Target, a trafficking protein particle complex subunit from Nematocida: MIHGVLIVNSCGGLIYDEIIPSAFSGDLNIDRVIAMASTIYTAMEILSSHGITQRAGKYTKMYLRYEKASLTAMKTQTDMIFVIIHDTADTAASILKYVENAHVSFVNSILHNPEYYVDDRISIKFLHLENARRN

Starting binder, a nanobody: QWQLVESGGGLVQAGGSLRLSCTASGFGAGYRARGWYRQTAGNEREWVAFITRFSITAYADSVKGRFTISRDNAKNTVYLQMNSLKPEDTAVYYCATRRSGSSEPESWGQGTPVTVSS

The predicted pose of the binder on its target:
Amino acid sequence: MIHGVLIVNSCGGLIYDEIIPSAFSGDLNIDRVIAMASTIYTAMEILSSHGITQRAGKYTKMYLRYEKASLTAMKTQTDMIFVIIHDTADTAASILKYVENAHVSFVNSILHNPEYYVDDRISIKFLHLENARRN
Amino acid sequence: QWQLVESGGGLVQAGGSLRLSCTASGFGAGYRARGWYRQTAGNEREWVAFITRFSITAYADSVKGRFTISRDNAKNTVYLQMNSLKPEDTAVYYCATRRSGSSEPESWGQGTPVTVSS
């Protein structure tokens, strides 16, 4: 089950977040989520410095843990990073499929918008995790 | 300055468990990512695991599922719980720190030897 999605730029800046708060201990306000994105970016740099990356489709994949959850980071060819917070039992194939769909949604909903500037913070939810969980 | 002190190494039979500790003394240690590395004679240090200040963790494939890294910020201590130990886990284990955004470790402990007998 997916508990959250972050989109992070190549400099560690958070540009999108959709997190289901009940999946985590403590209060998740925007300042904590921004700090989390920066920390995830640092963790990814550490993994890269040790050569711990994998190819998954057209993405560069890195795997991290947070609390009882897993974090799968997928770096696109344009240096955008999709971070999926999910159950450890979720299969790698299911997470790759989700990232592929989210990437298409991002392109269609955000990049085709002529008013969107690269690296702008996106405040509009476009993945609708809460609705997907209800289905 | 500040120092990292590893402890908890020793001799254990294959299949057994050990818990390593890395205690930091001095100012600023609690804000840094900490990692475990290991080294056998004649080889370069091999990365094992790290933990960040938000307890985001990662593991080398050779130890994934067997080793668990954790931290106790009140004690400035990072732990490595090593289960299902194999003879190939025999090494000197080093703790290291890394500043946020740095590509290289900034400080190392003296190491704690671990021997896993068959």
């Amino acid at each position: 089950m997916i508990h959250g999605v972050l989109i992070v730029n190549s400099c560690g800046g958070l540009i999108y977040d959709e997190i289901i708060p009940s999946a985590f201990s403590g209060d998740l306000n925007i300042d904590r989520v921004i700090a989390m994105a920066s920390t995830i970016y640092t963790a990814m740099e550490i993994l890269s410095s040790h050569g711990i990356t994998q190819r998954a489709g057209k993405y560069t994949k890195m795997y991290l843990r947070y609390e009882k959850a897993s974090l799968t980071a997928m770096k696109t060819q344009t240096d955008m990073i999709f971070v999926i917070i999910h159950d450890t039992a979720d299969t790698a194939a299911s997470i790759l499929k989700y990232v592929e769909n989210a990437h298409v949604s991002f392109v269609n909903s955000i990049l085709h918008n002529p008013e969107y500037y690269v690296d702008d913070r996106i405040s509009i939810k476009f993945l609708h995790l809460e609705n997907a969980r209800r289905n | 300055q500040w120092q990292l002190v590893e402890s908890g190494g020793g001799l254990v039979q294959a299949g057994g468990s050990l818990r390593l500790s890395c205690t930091a003394s001095g100012f600023g240690a609690g804000y840094r990512a900490r990692g475990w590395y290991r080294q056998t004679a004649g080889n370069e240090r091999e990365w094992v695991a790290f933990i960040t200040r938000f307890s985001i963790t990662a593991y080398a494939d050779s130890v994934k599922g067997r080793f668990t890294i954790s931290r106790d910020n009140a004690k400035n201590t990072v732990y490595l719980q090593m289960n299902s130990l194999k003879p190939e886990d025999t090494a000197v284990y080093y703790c290291a720190t890394r500043r946020s955004g740095s590509s290289e470790p900034e400080s190392w402990g003296q190491g704690t030897p671990v021997t896993v007998s068959s």

The site centered on a helical stretch of the target from A35 to H50, beside strand residues including L64 and Y66. The binder covered it with CDR2, CDR3 and framework residues Y37 and W47. Numbering is sequential along each chain and follows no antibody scheme. All structures and binding effects here were computed, not measured.

The first mutant carried F54→L in CDR2, where the phenylalanine lay against target A35 and T39. The short version: likely better binding. Leucine kept both contacts, suggesting that a smaller aliphatic side chain suited this helical surface better than a ring. This mutant became the running best.

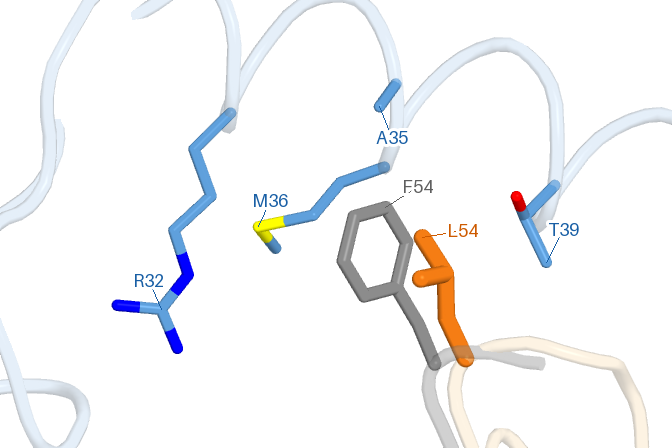
F54→L, with the old side chain gray, the new one orange, and target R32, A35, M36 and T39 blue. Throughout, dashed lines are the polar contacts of just the one model drawn; the text follows the consensus of the predictions, so the two can differ.

R53→F replaced a CDR2 arginine that only grazed target T39. According to the structural model, it greatly decreased binding. The mutant could not be placed reliably on the target and was dropped. The arginine's slight contact did not explain so large a loss.

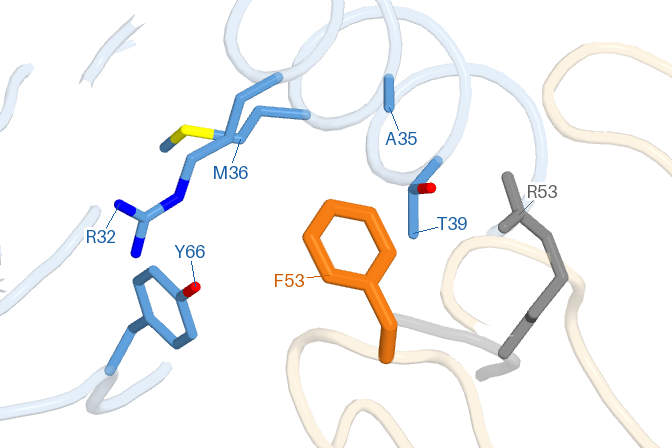
R53→F beside target R32, A35, M36, T39 and Y66.

I56→T, R98→H and S100→K came together. I56 rested on target T39, I40, L64 and Y66; R98 touched target I46 and hydrogen-bonded to S49 and H50; S100 brushed target T42 and E45. Built from the running best, this mutant was predicted to be much the weaker binder. No dependable complex emerged. Lost hydrophobic bulk or hydrogen bonds may have mattered, but the effects could not be separated.

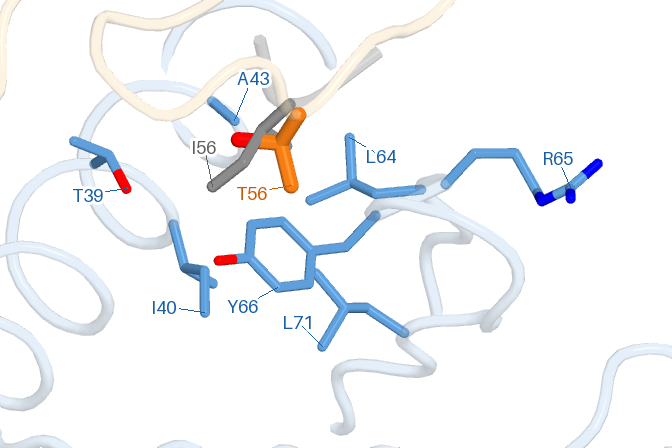
I56→T among target residues including T39, I40, L64 and Y66.

F50→I and I56→F altered two hydrophobic CDR2 residues, the first facing target A43, I46 and L47, the second T39, I40, L64 and Y66. The mutant was expected to bind far less tightly than the running best. Its position on the target was unresolved. Since both residues stayed hydrophobic, shape probably mattered too.

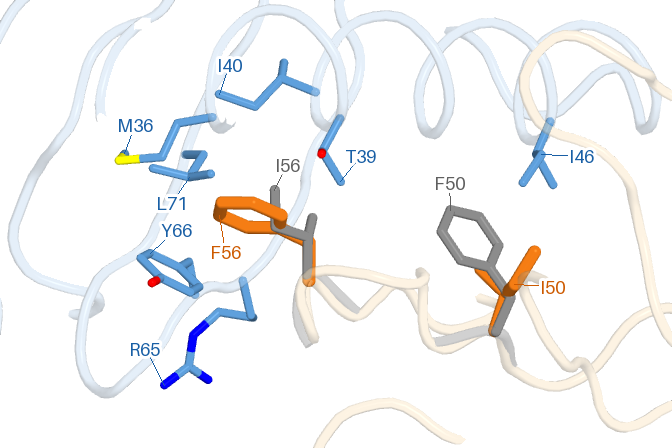
I56→F and F50→I laid onto the earlier pose, near target T39, I40, I46 and Y66.

Next came L54→F, R98→H and S103→L. L54 touched target A35 and T39, R98 engaged target I46, S49 and H50, and S103 skimmed target S49. Against the target, the trio made for a worse predicted binder. F54 added target R32 and M36, L103 met target E45 and S49, and I56 reached target L71. H98 kept target I46 but lost both hydrogen bonds, which may have outweighed the extra packing.

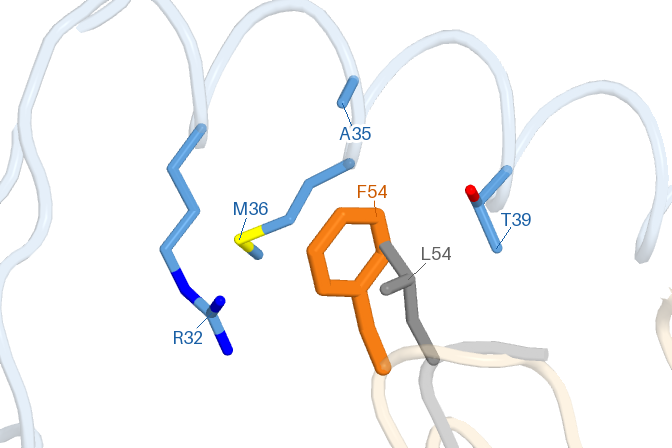
L54→F beside target R32, A35, M36 and T39.

A29→S changed a CDR1 residue with no persistent target contact, and T57→A a CDR2 residue whose backbone hydrogen-bonded to that of target R65. Together they favored binding in the model, and both were carried forward. S29 still made no lasting contact, and A57 kept the backbone bond, which needs no particular side chain. Binder R32 now packed against and hydrogen-bonded to target T42, so the benefit may have been indirect.

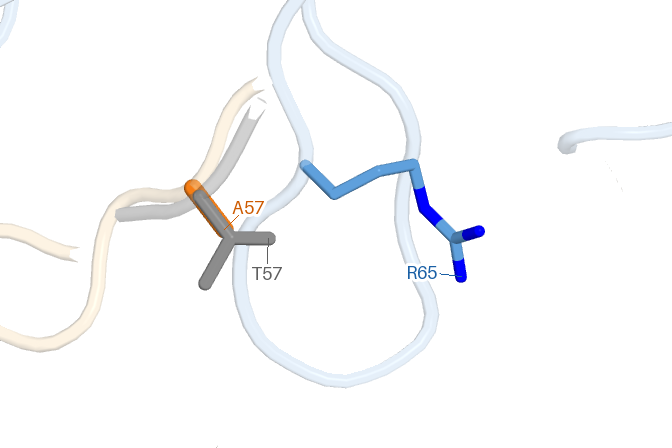
T57→A beside target R65.

L54→M and G101→I changed the leucine on target A35 and T39 and a CDR3 glycine whose backbone hydrogen-bonded to target S49. In short: likely much worse binding. No convincing bound arrangement was found. Glycine permits backbone shapes that isoleucine resists, a possible cause, though methionine could also have contributed.

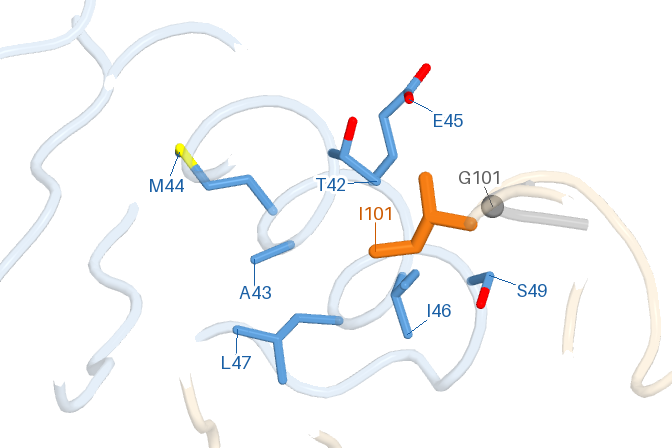
G101→I laid onto the earlier pose, near target T42, E45, I46 and S49.

R32→K, F50→G and S103→D followed. Binder R32 hydrogen-bonded to target T42, F50 covered target A43, I46 and L47, and S103 had no regular partner. According to the model, the combination decreased binding. The binder shifted, leaving K32 just brushing target I46, G50 just brushing target L47 and I52, and D103 unengaged. Binder Y37 lost target H50 and W47 lost target L47, despite new packing elsewhere. Removing the F50 ring plausibly left a hydrophobic patch poorly covered.

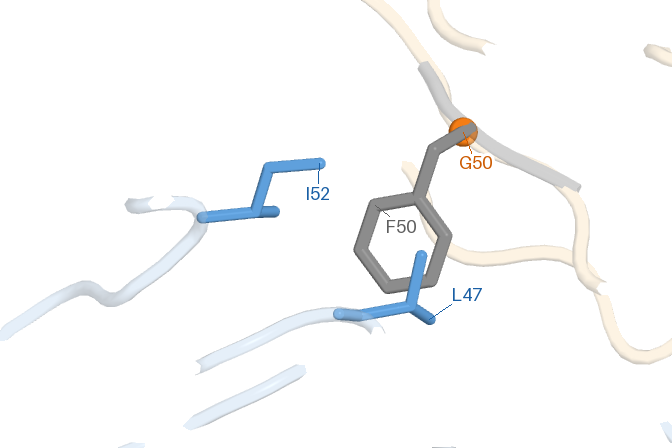
F50→G near target L47 and I52, with the old binder laid onto the new pose.

Another mutant combined F50→Y, S55→L and R98→G. F50 sat on target A43, I46 and L47; S55 grazed target R65 and Y66; R98 touched target I46 and hydrogen-bonded to S49. It was expected to bind much less tightly than the running best. Its contacts could not be assigned reliably. A hydroxyl on a nonpolar patch or the missing side chain at 98 could each have been costly.

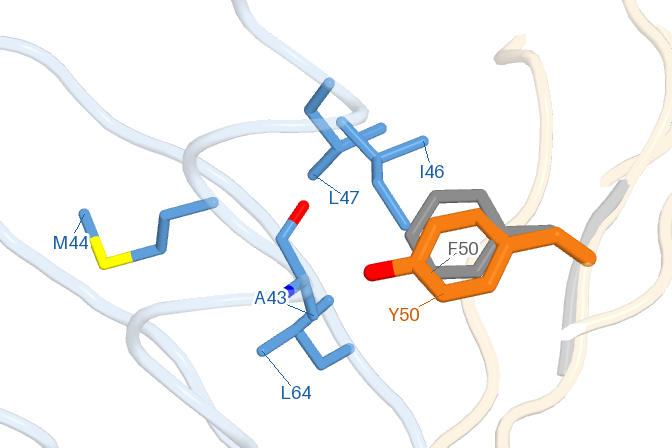
F50→Y laid onto the earlier pose, near target A43, I46, L47 and L64.

R53→F, A57→T and R98→Y were then tried together. R53 had no stable contact, A57 made the backbone bond to target R65, and R98 engaged target I46 and S49. Against the target, these made for a better predicted binder, which became the running best.

The binder moved, setting F53 on target A35, M36 and T39, while Y98 rested on target I46. Y31 gained target A35, and L54 gained target M36 and I40. Hydrogen bonds from binder positions 32, 37, 57 and 98 disappeared, so broader hydrophobic packing apparently compensated. The earlier R53→F mutant differed from this one only at 29 and 98, suggesting that the ring's value depended on its context.

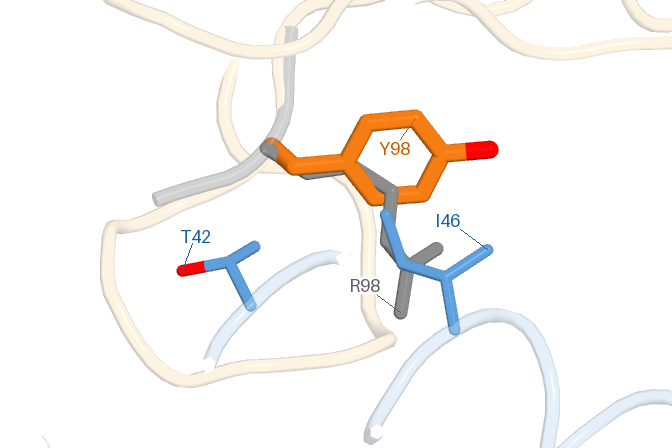
R98→Y near target T42 and I46, with the old binder laid onto the new pose.

Y98→F, G101→L and S102→R all fell in CDR3. Y98 lay on target I46, the G101 backbone now hydrogen-bonded to target T42, and S102 skimmed target T42, E45 and I46. These mutations strongly disfavored binding in the model. No trustworthy pose resulted, perhaps because larger residues crowded the loop against the helix, although the missing tyrosine hydroxyl could also have mattered.

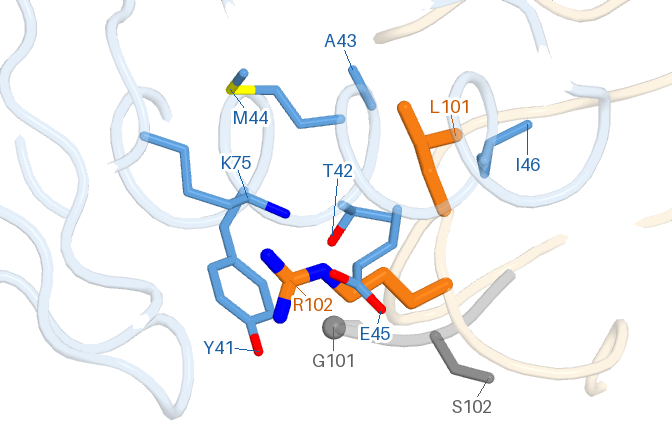
G101→L and S102→R laid onto the earlier pose, near target Y41, T42, E45 and I46.

Y98→S and S103→R replaced two residues that both leaned on target I46. The short version: likely far worse binding. The model could not settle on a complex. Removing a ring and adding a long, charged side chain may both have spoiled the fit around that nonpolar residue.

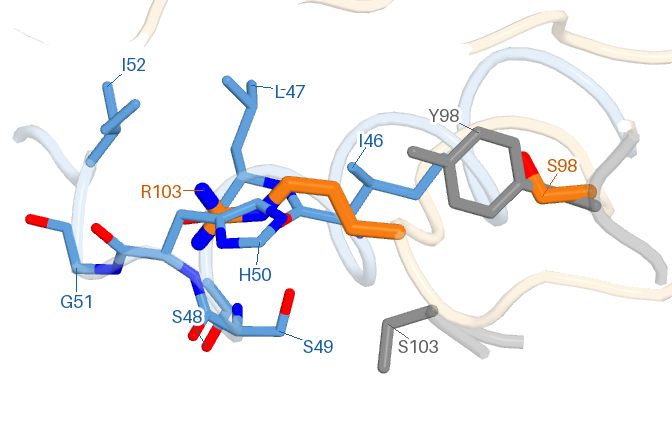
S103→R and Y98→S laid onto the earlier pose, near target I46, L47, S49 and H50.

G30→R changed a CDR1 glycine without a consistent contact, and Y98→H the ring on target I46. According to the structural model, the pair sharply decreased binding. R30 found no steady partner and H98 still touched target I46, while S103 lost its hold there. These modest changes did not explain the size of the drop.

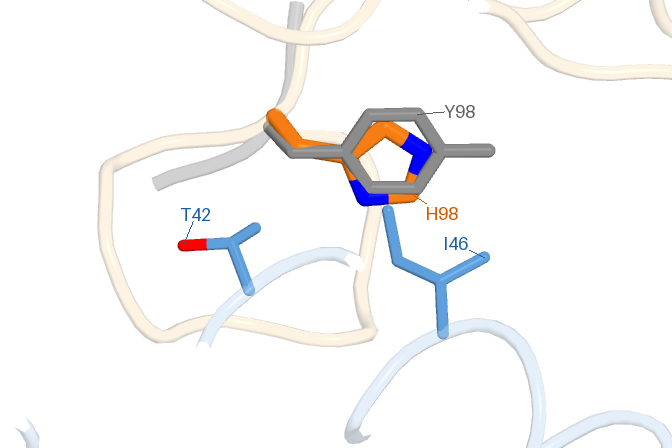
Y98→H beside target T42 and I46.

L54→N put a similarly sized polar residue where leucine contacted target M36, T39, I40 and Y66. Built from the running best, the mutant was the weaker predicted binder. N54 kept only target T39, adding a hydrogen bond to it. The binder shifted and regained framework contacts, but Y31 lost target A35, and F53 lost target A35 and M36. This single mutation suggested that a hydrogen bond could not replace leucine's nonpolar packing.

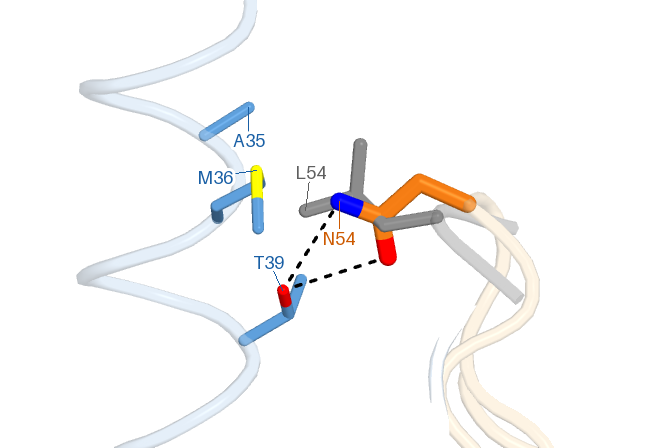
L54→N near target A35, M36 and T39, with the old binder laid onto the new pose.

F50→I, A58→G and S102→F came next. F50 covered target A43, I46 and L47; A58 lightly touched target L47 and I52; S102 grazed target T42, E45 and I46. Against the target, they made for a far worse binder in the model. No reliable placement emerged. As in the other mutants lacking F50, losing the ring was a plausible cause that was not isolated.

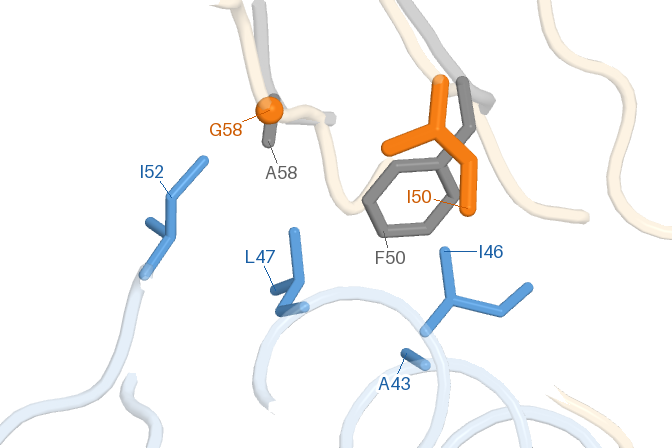
F50→I and A58→G beside target A43, I46, L47 and I52.

S29→A, F53→G and L54→F were also combined. S29 had no lasting contact, F53 covered target A35, M36 and T39, and L54 met target M36, T39, I40 and Y66. The set was predicted to disfavor binding. In a shifted pose, G53 was unengaged, while F54 reached target R32 and A35 but lost I40. Framework contacts returned as Y31 and I56 lost packing. A ring at 54 apparently could not stand in for the F53 and L54 pair.

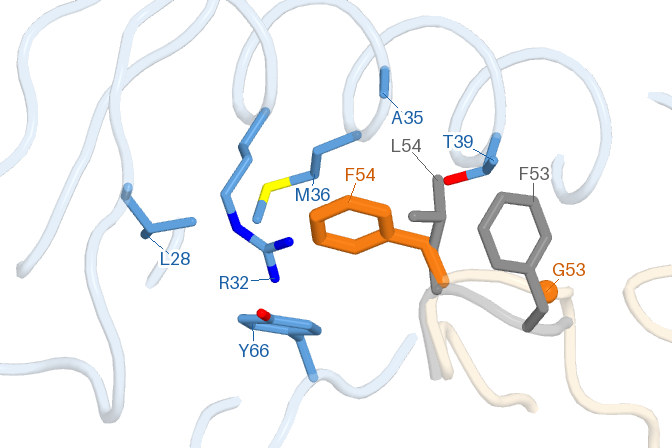
L54→F and F53→G near target R32, A35, M36, T39 and Y66, with the old binder laid onto the new pose.

The overall best carried A29→S, R53→F, F54→L and R98→Y, with position 57 back at threonine. It was predicted to bind far better than the starting nanobody, through a confidently modelled interface.

Its sequence: QWQLVESGGGLVQAGGSLRLSCTASGFGSGYRARGWYRQTAGNEREWVAFITFLSITAYADSVKGRFTISRDNAKNTVYLQMNSLKPEDTAVYYCATYRSGSSEPESWGQGTPVTVSS

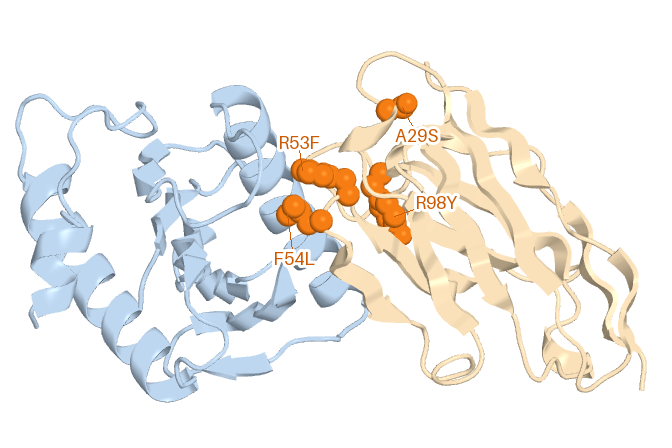
The whole final complex, with the target pale blue, the binder pale orange, and side chains that differ from the start as orange spheres.

For this target, the predictions favored a closely fitted, hydrophobic CDR2. That meant phenylalanine at 50 over target A43, I46 and L47, leucine at 54 against target M36, T39, I40 and Y66, and isoleucine at 56 bridging target A43 to M62 and L64. Phenylalanine at 53 covered target A35, M36 and T39, but was favored only in a binder also carrying S29 and Y98. Framework W47 lay on target H50 and I52. In CDR3, the favored arrangement set tyrosine at 98 and serine at 103 on target I46, with small S100 and G101 hydrogen-bonding to target S38 and T42.

The clearest preference, supported by single mutations, was for leucine over phenylalanine or asparagine at 54. More tentatively, because those mutations came in groups, the predictions argued against replacing F50, I56 or Y98, and against bulky side chains at binder positions 100 to 103.